# Fitting a nanobody to an AIDA repeat protein

An isoleucine stands out on one face of the AIDA repeat-containing protein from Escherichia coli. With a second isoleucine nearby, it offers a little hydrophobic surface among polar asparagines, serines and threonines.

Target sequence: MLLENGGALLVRNGHQATNTTINSGGRQRVFSGGSATSTIINSSGEQEVSSGGSVTDTIINSGGRQRVSSGGSAIKTTIADGGRLQVDAGGSASQV

Starting nanobody: DVQLVESGGGLVQAGGSLRVSCAASGRTSSILGTGWFRQAPGKEREFVAAIILRIDITYYADSVKGRFTISRDSAKNTVYLQMNSLKPEDTAVYYCAAGRNAVPEGQFSEGEFDYWGQGTQVTVSS

Predicted starting complex, target first:
């Protein structure tokens, strides 16, 4: 799945997203029982993980961003040079 | 910097198998994806296969699906291409390529890769 140009995917309520690519202007939001695996975040793309959401094996390419807010969980995030991982208070990121 | 060295090329009869290897040295921790390209005489270099190293997701050109398998040995910083059911059309110089970004699905152009080997010749005779 490809997200770009203002496209957004909301992943919640037991739904799972797999192999998402997030390009410029795209967003994936994972919360409340949602999960995402193997997301690739390119320049100006964003993945947001918040309360009750979990993500695994995210790769942040240069210019991409993963944001983990309170109650969100990220495991095994890989950060290329120029990628950004932001963890807010109460967020959890491990195996980075 | 990163250096890539291919090996394992050679002459093989149609229907045969061959495994080529790509060994990486230098700042290999910066590599997030590795792939294979090939260039036949008189043709443009074309994508063959790629692997995203942390998550082991693989991609193949349609022309090689079901016949070629890309894999890795992280302990040796080496990526392999197992080529089965070889055809004369597979004759080419095979190049290893590596990138500091993971190559997204559907974006397998040469420009997505930062480092290149010098190539290894694979010749498939009829």
């Amino acid at each position: 799945m490809l997200l770009e140009n203002g496209g957004a995917l909301l992943v919640r309520n037991g739904h799972q997203a797999t192999n998402t690519t997030i390009n410029s202007g795209g967003r994936q939001r994972v919360f409340s029982g949602g999960s995402a695996t193997s997301t690739i975040i390119n320049s100006s793309g964003e993945q947001e993980v918040s309360s009750g959401g979990s993500v695994t094996d995210t790769i942040i390419n240069s210019g991409g961003r993963q944001r983990v807010s309170s109650g969100g969980s990220a495991i095994k995030t890989t950060i290329a040079d120029g990628g950004r991982l932001q963890v807010d208070a109460g967020g959890s990121a491990s195996q980075v | 910097d990163v250096q890539l060295v291919e090996s394992g090329g050679g002459l093989v009869q149609a229907g045969g198998s061959l495994r080529v290897s790509c060994a990486a040295s230098g700042r290999t921790s910066s590599i997030l994806g590795t792939g294979w390209f090939r260039q036949a005489p008189g043709k443009e270099r074309e994508f063959v296969a790629a692997i995203i190293l942390r998550i082991d997701i693989t991609y193949y050109a349609d022309s090689v699906k079901g016949r070629f398998t890309i894999s890795r040995d992280s302990a040796k910083n080496t990526v392999y291409l197992q080529m089965n059911s070889l055809k004369p059309e597979d004759t080419a110089v095979y190049y290893c390529a590596a990138g500091r970004n993971a190559v997204p699905e559907g974006q397998f152009s040469e420009g997505e890769f930062d480092y290149w080997g010098q190539g290894t010749q694979v010749t498939v005779s009829s």

That isoleucine is the target's I59, and its companion is I40. Each step mutates the best nanobody so far, called the template, and is compared with it. All structures and binding effects here are inferred by computation, not observed in experiments. Numbering is sequential along each chain and follows no antibody scheme. The starting nanobody has no reliably modelled position on the target.

## Step 1: I57N

I57N, in CDR2, is predicted to leave binding about the same. The new amide hydrogen-bonds to the target's N19, which isoleucine's hydrocarbon side chain cannot do. That bond brings no clear overall gain, so the template keeps I57.

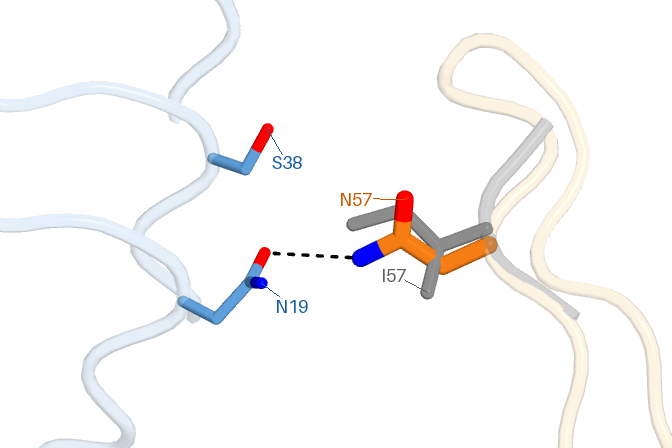
I57N near the target's N19 and S38, with the old side chain gray, the new one orange and target residues blue. Dashes in these pictures mark polar contacts in a single prediction; the discussion ignores those that don't recur across predictions.

## Step 2: A102D and E105D

With A102D and E105D in CDR3, predicted affinity decreases. One adds a negative charge, and the other draws an existing charge closer to the backbone. Neither design docks convincingly, so contacts cannot explain the loss. Both mutations are dropped.

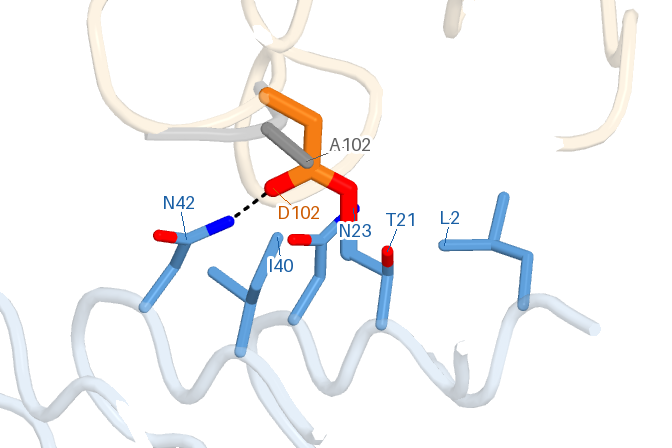
A102D near the target's T21, N23, I40 and N42, with the old binder overlaid on the new pose.

## Step 3: N101S and Q107H

N101S and Q107H together are predicted to weaken binding. Two CDR3 amides give way to a short hydroxyl side chain and an imidazole ring. The nanobody's placement remains uncertain, leaving no dependable contacts to compare, and the template stands.

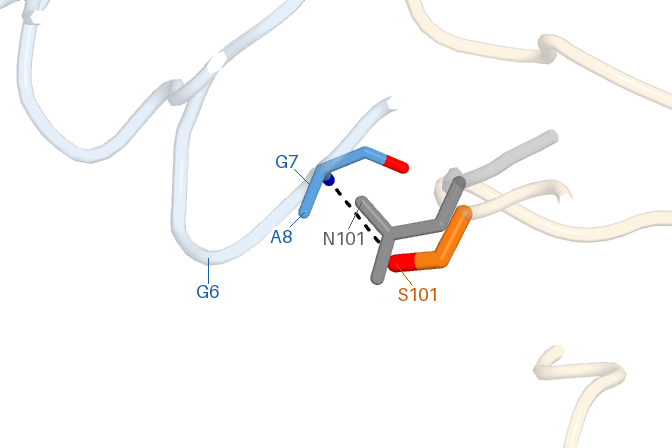
N101S near the target's G6, G7 and A8, with the old binder overlaid on the new pose.

## Step 4: N101L

N101L alone is predicted to impair binding. Leucine is close to asparagine in size, but its side chain cannot hydrogen-bond. Polarity may therefore matter here, though neither model is settled enough to show a partner. N101 stays.

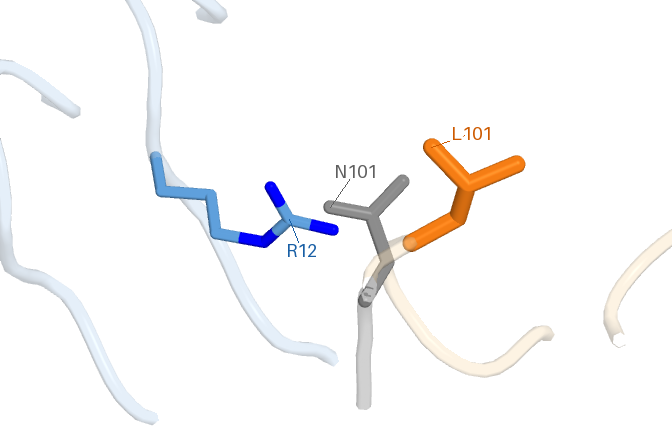
N101L near the target's R12, with the old binder overlaid on the new pose.

## Step 5: P104S and E105T

P104S and E105T leave predicted affinity essentially unchanged. Both new CDR3 residues find polar partners on the target: S104 hydrogen-bonds to N42, and T105 to T21. Exposed hydrogen bonds often just replace bonds to water, which may be why these add so little. Neither mutation is kept.

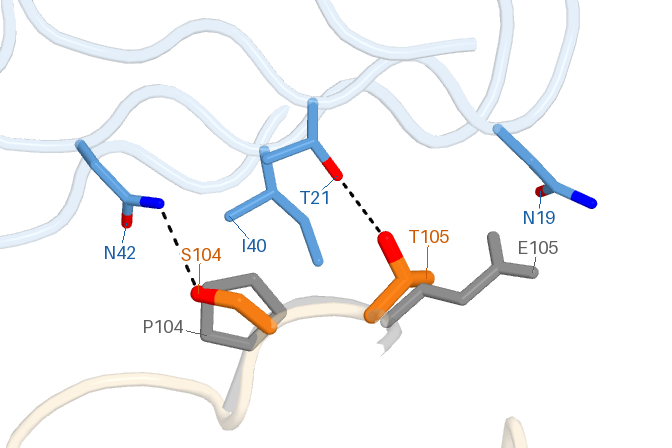
P104S and E105T beside the target's N19, T21, I40 and N42.

## Step 6: L53Y

L53Y, in CDR2, is predicted to improve binding. The nanobody now takes up a defined position, although Y53 itself only grazes the target's I59. So light a contact hardly explains the gain, and the aromatic ring may instead help shape the binder's loops.

In this pose, the binder's L32 rests against the target's T78 and A80, while its N101 and A102 meet the stretch from I59 to S62. The Y53 design becomes the template.

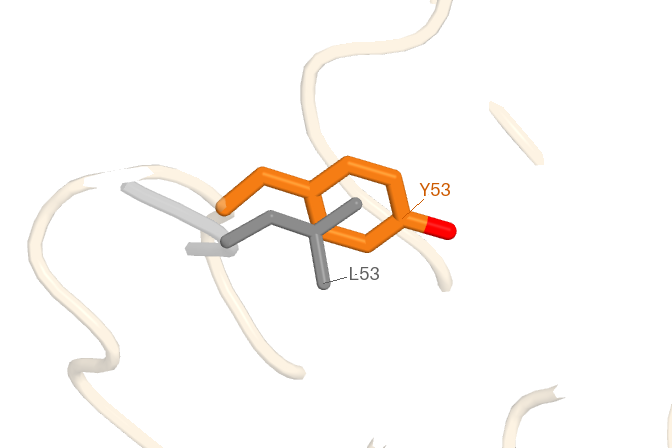
L53Y, with no target residue close enough to be drawn.

## Step 7: Q107K

Predicted affinity decreases with Q107K. In the template, this CDR3 glutamine brushes the target's T21, N23 and N42. With lysine, the complex no longer has a dependable arrangement. A positive charge may be awkward in the loop's present setting, but such faint contacts give little to go on. Q107 stays.

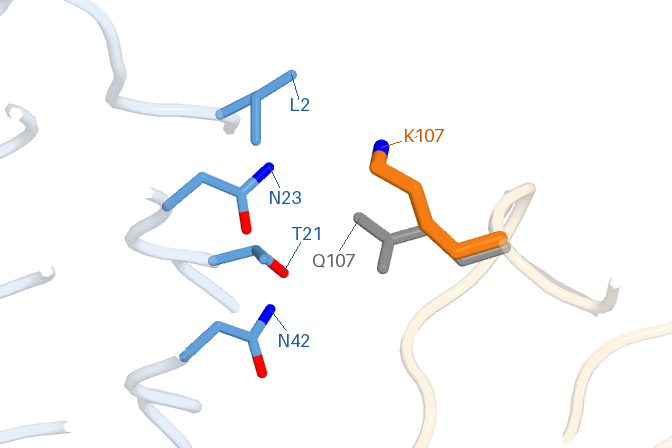
Q107K near the target's L2, T21, N23 and N42.

## Step 8: L32K and N101G

The pair L32K and N101G is predicted to weaken binding sharply. In CDR1, L32 covers the target's T78 and A80. In CDR3, N101 lies against the target's N61 and hydrogen-bonds to the backbone of S62. Lysine brings charge to a nonpolar contact, and glycine removes the asparagine side chain entirely. Either could account for the loss of a clear pose, and both are discarded.

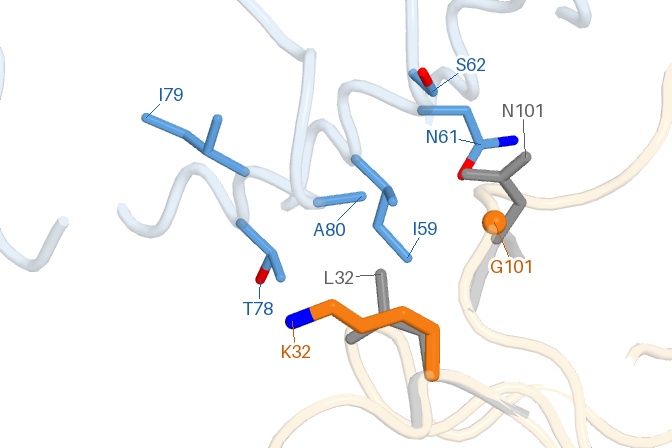
L32K and N101G overlaid on the earlier design's pose, near the target's I59, N61, S62, T78 and A80.

## Step 9: N101E and A102N

With N101E and A102N, the nanobody is predicted to bind much worse. The template's A102 sets its methyl group against the target's I59 and uses its backbone to hydrogen-bond to N61. Asparagine puts a larger, polar group at that hydrophobic spot. Next door, glutamate is longer than N101 and its side chain cannot donate a hydrogen bond. Docking becomes uncertain, the two effects cannot be separated, and the template is unchanged.

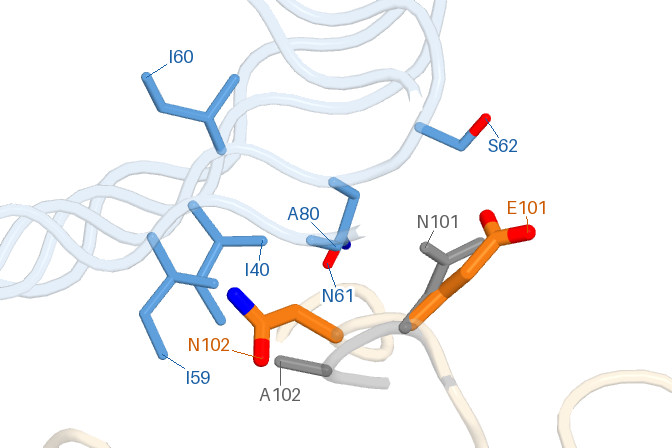
N101E and A102N overlaid on the earlier design's pose, near the target's I40, I59, N61 and S62.

## Step 10: A102F

A102F by itself causes a large decrease in predicted affinity. Phenylalanine might seem a natural partner for the target's I59, yet the model loses its well-defined interface. The likely problem is space: alanine lets the binder's backbone come close enough to bond with N61, and a ring could push it away. A102 is retained.

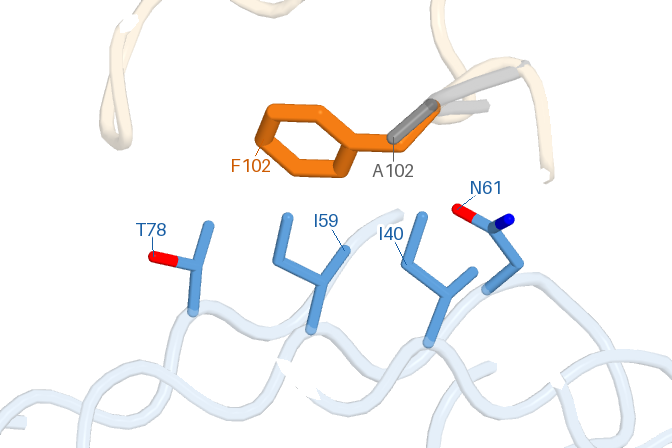
A102F among the target's I40, I59, N61 and T78.

## Step 11: L32I

L32I is predicted to impair binding severely. Leucine packs against the target's T78 and A80, whereas its isomer leaves the nanobody without a settled position. The two are similarly hydrophobic, which points to shape. Isoleucine branches closer to the backbone and may either fit the patch poorly or disturb CDR1. The template keeps L32.

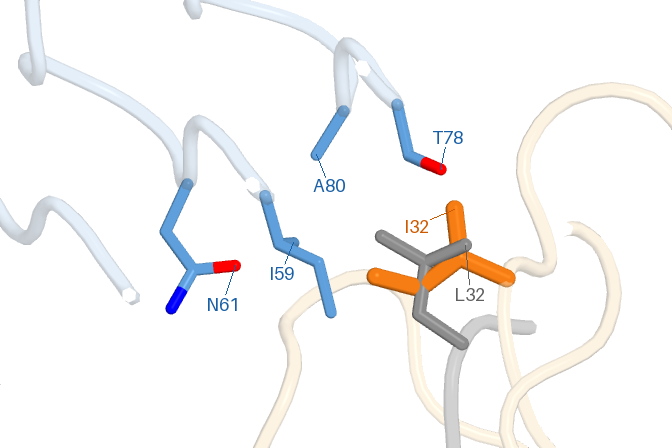
L32I near the target's I59, N61, T78 and A80.

## Step 12: I52T and P104A

I52T in CDR2 and P104A in CDR3 are predicted to strengthen binding greatly. The binder's I52 skims the target's I40 and I59, and the smaller T52 just reaches I40. P104 presses on the target's T21, while A104 makes only glancing contact with T21, I40 and N42.

The clearer gains lie elsewhere. The binder's I55 now packs against the target's S38 and I40, and its Q107 hydrogen-bonds to N23. Trimming two side chains and releasing proline's backbone constraint may let the loops sit more snugly. Neither mutation can be credited alone, and both enter the template.

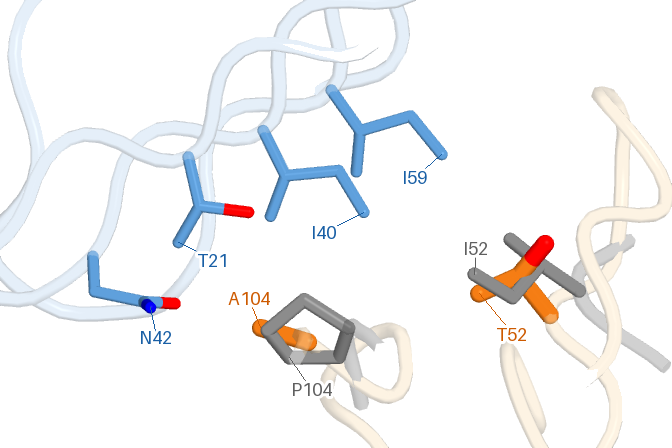
I52T and P104A beside the target's T21, I40, N42 and I59.

## Step 13: Q107K

On this template, Q107K is predicted to improve binding. Glutamine hydrogen-bonds to the target's N23 and N42. Lysine gives up both bonds and instead lies against N42, a contact its long, flexible chain is suited to make.

The same mutation lowered predicted affinity in step 7, and the two templates differ only by I52T and P104A. Those changes plausibly reseat CDR3 so that lysine can be accommodated. K107 is carried forward.

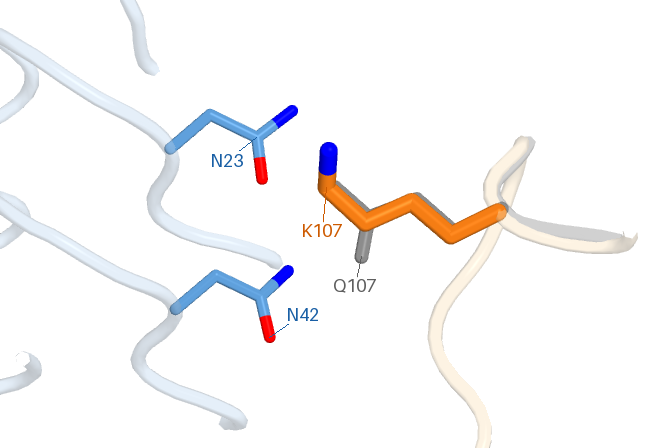
Q107K beside the target's N23 and N42.

## Step 14: T52H

Predicted affinity decreases steeply with T52H. Threonine sits at the edge of contact with the target's I40 and I59, and histidine leaves no trustworthy pose. Both isoleucine and threonine allow a defined interface here, so a wide, rigid ring is probably too much for the space. T52 stays.

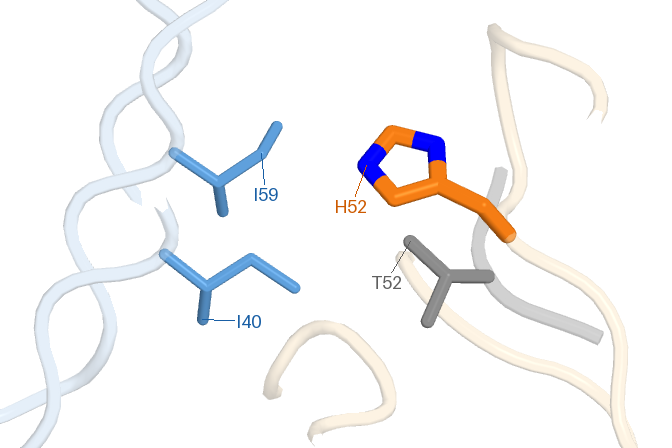
T52H near the target's I40 and I59.

## Step 15: I57V and A102E

Together, I57V and A102E are predicted to make the nanobody bind far worse. The binder's I57 has only a fleeting contact with the target's N19, and valine shortens it by one carbon. Glutamate puts bulk and charge where A102 meets I59 and bonds to N61. That makes A102E the likelier reason the pose is lost, though this pair cannot prove it. Neither is adopted.

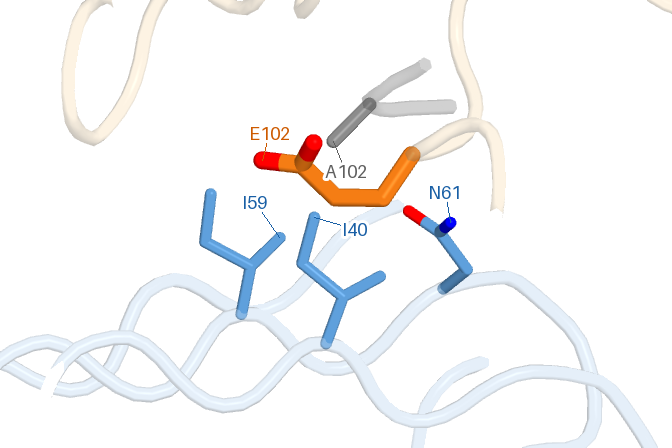
A102E overlaid on the earlier design's pose, near the target's I40, I59 and N61.

## Step 16: G33L and K107Y

Combining G33L with K107Y is predicted to weaken binding markedly, and the docking becomes unreliable. G33, in CDR1, has no consistent target contact, but leucine there could crowd the loops or shift neighboring L32. Tyrosine replaces the flexible lysine lying on the target's N42 with a stiff ring. Either change could be responsible, and both are left behind.

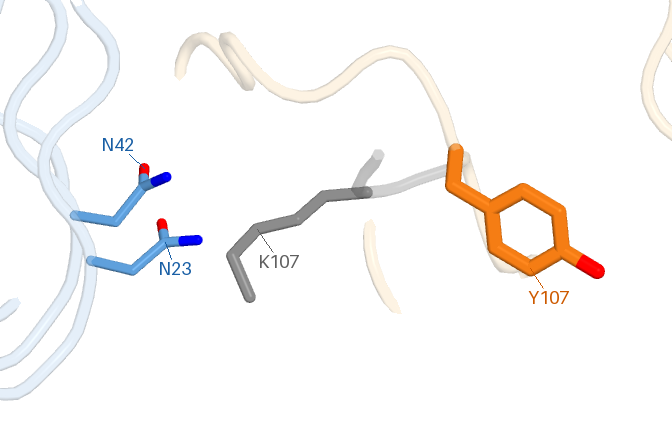
K107Y overlaid on the earlier design's pose, near the target's N23 and N42.

## Step 17: L32F and A102Y

L32F and A102Y bring a large drop in predicted affinity. Aromatic rings replace both the leucine on the target's T78 and A80 and the alanine on I59, and no convincing complex remains. Crowding would fit the A102F result, although each mutation's share is unknown. The template stands.

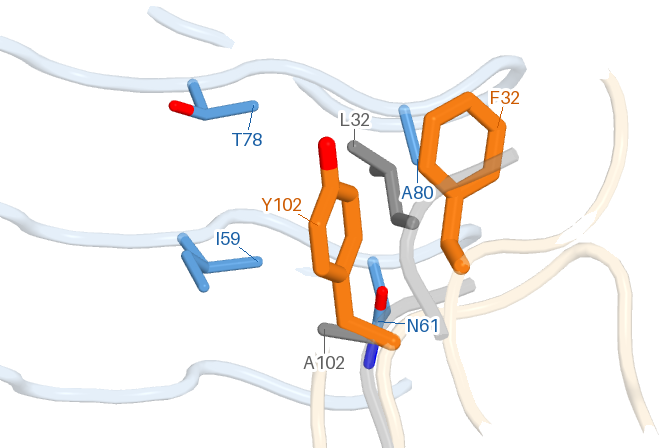
L32F and A102Y near the target's I59, N61, T78 and A80.

## Step 18: L32V

L32V is predicted to impair binding heavily. Valine is shorter than leucine and may fail to reach across the target's T78 and A80. It also branches near the backbone, like isoleucine, and likewise leaves the pose unresolved. L32 is kept.

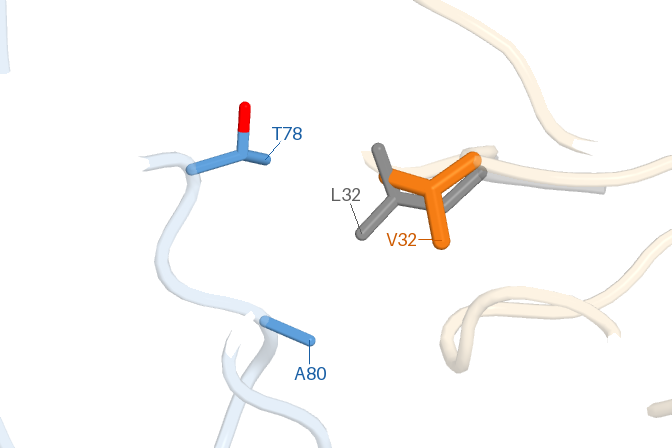
L32V near the target's T78 and A80.

## What this target wants

The best design is the one from step 13, carrying I52T, L53Y, P104A and Q107K. It has a confidently modelled interface and is predicted to bind far better than the starting nanobody.

Final nanobody: DVQLVESGGGLVQAGGSLRVSCAASGRTSSILGTGWFRQAPGKEREFVAAITYRIDITYYADSVKGRFTISRDSAKNTVYLQMNSLKPEDTAVYYCAAGRNAVAEGKFSEGEFDYWGQGTQVTVSS

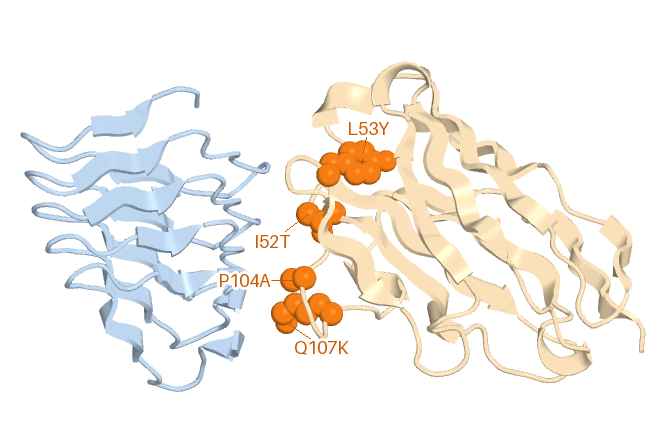
The whole final complex, with the target pale blue, the binder pale orange and side chains that differ from the start as orange spheres.

The predictions favor closely fitted hydrophobic contacts. Keep leucine at binder position 32, over the target's T78 and A80, where even isoleucine and valine fare badly. Keep alanine at 102, against I59, with its backbone bonded to N61. Beside it, asparagine at 101 suits the target's N61 and the backbone of S62. In CDR2, I55 spans the target's S38, I40, D57 and I59, while R54 rests on T78, though neither was varied.

Around those contacts, the models favor tyrosine at binder position 53 and the smaller pair T52 and A104. Lysine at 107, lying on the target's N42, is favored only once that pair is present.

The changes to avoid are rings at 52 or 102 and any replacement of L32 or N101 tried here. Every design with a larger or charged residue at 102 is also predicted to bind worse. On this surface, shape and room for the loops appear to count for more than extra hydrogen bonds.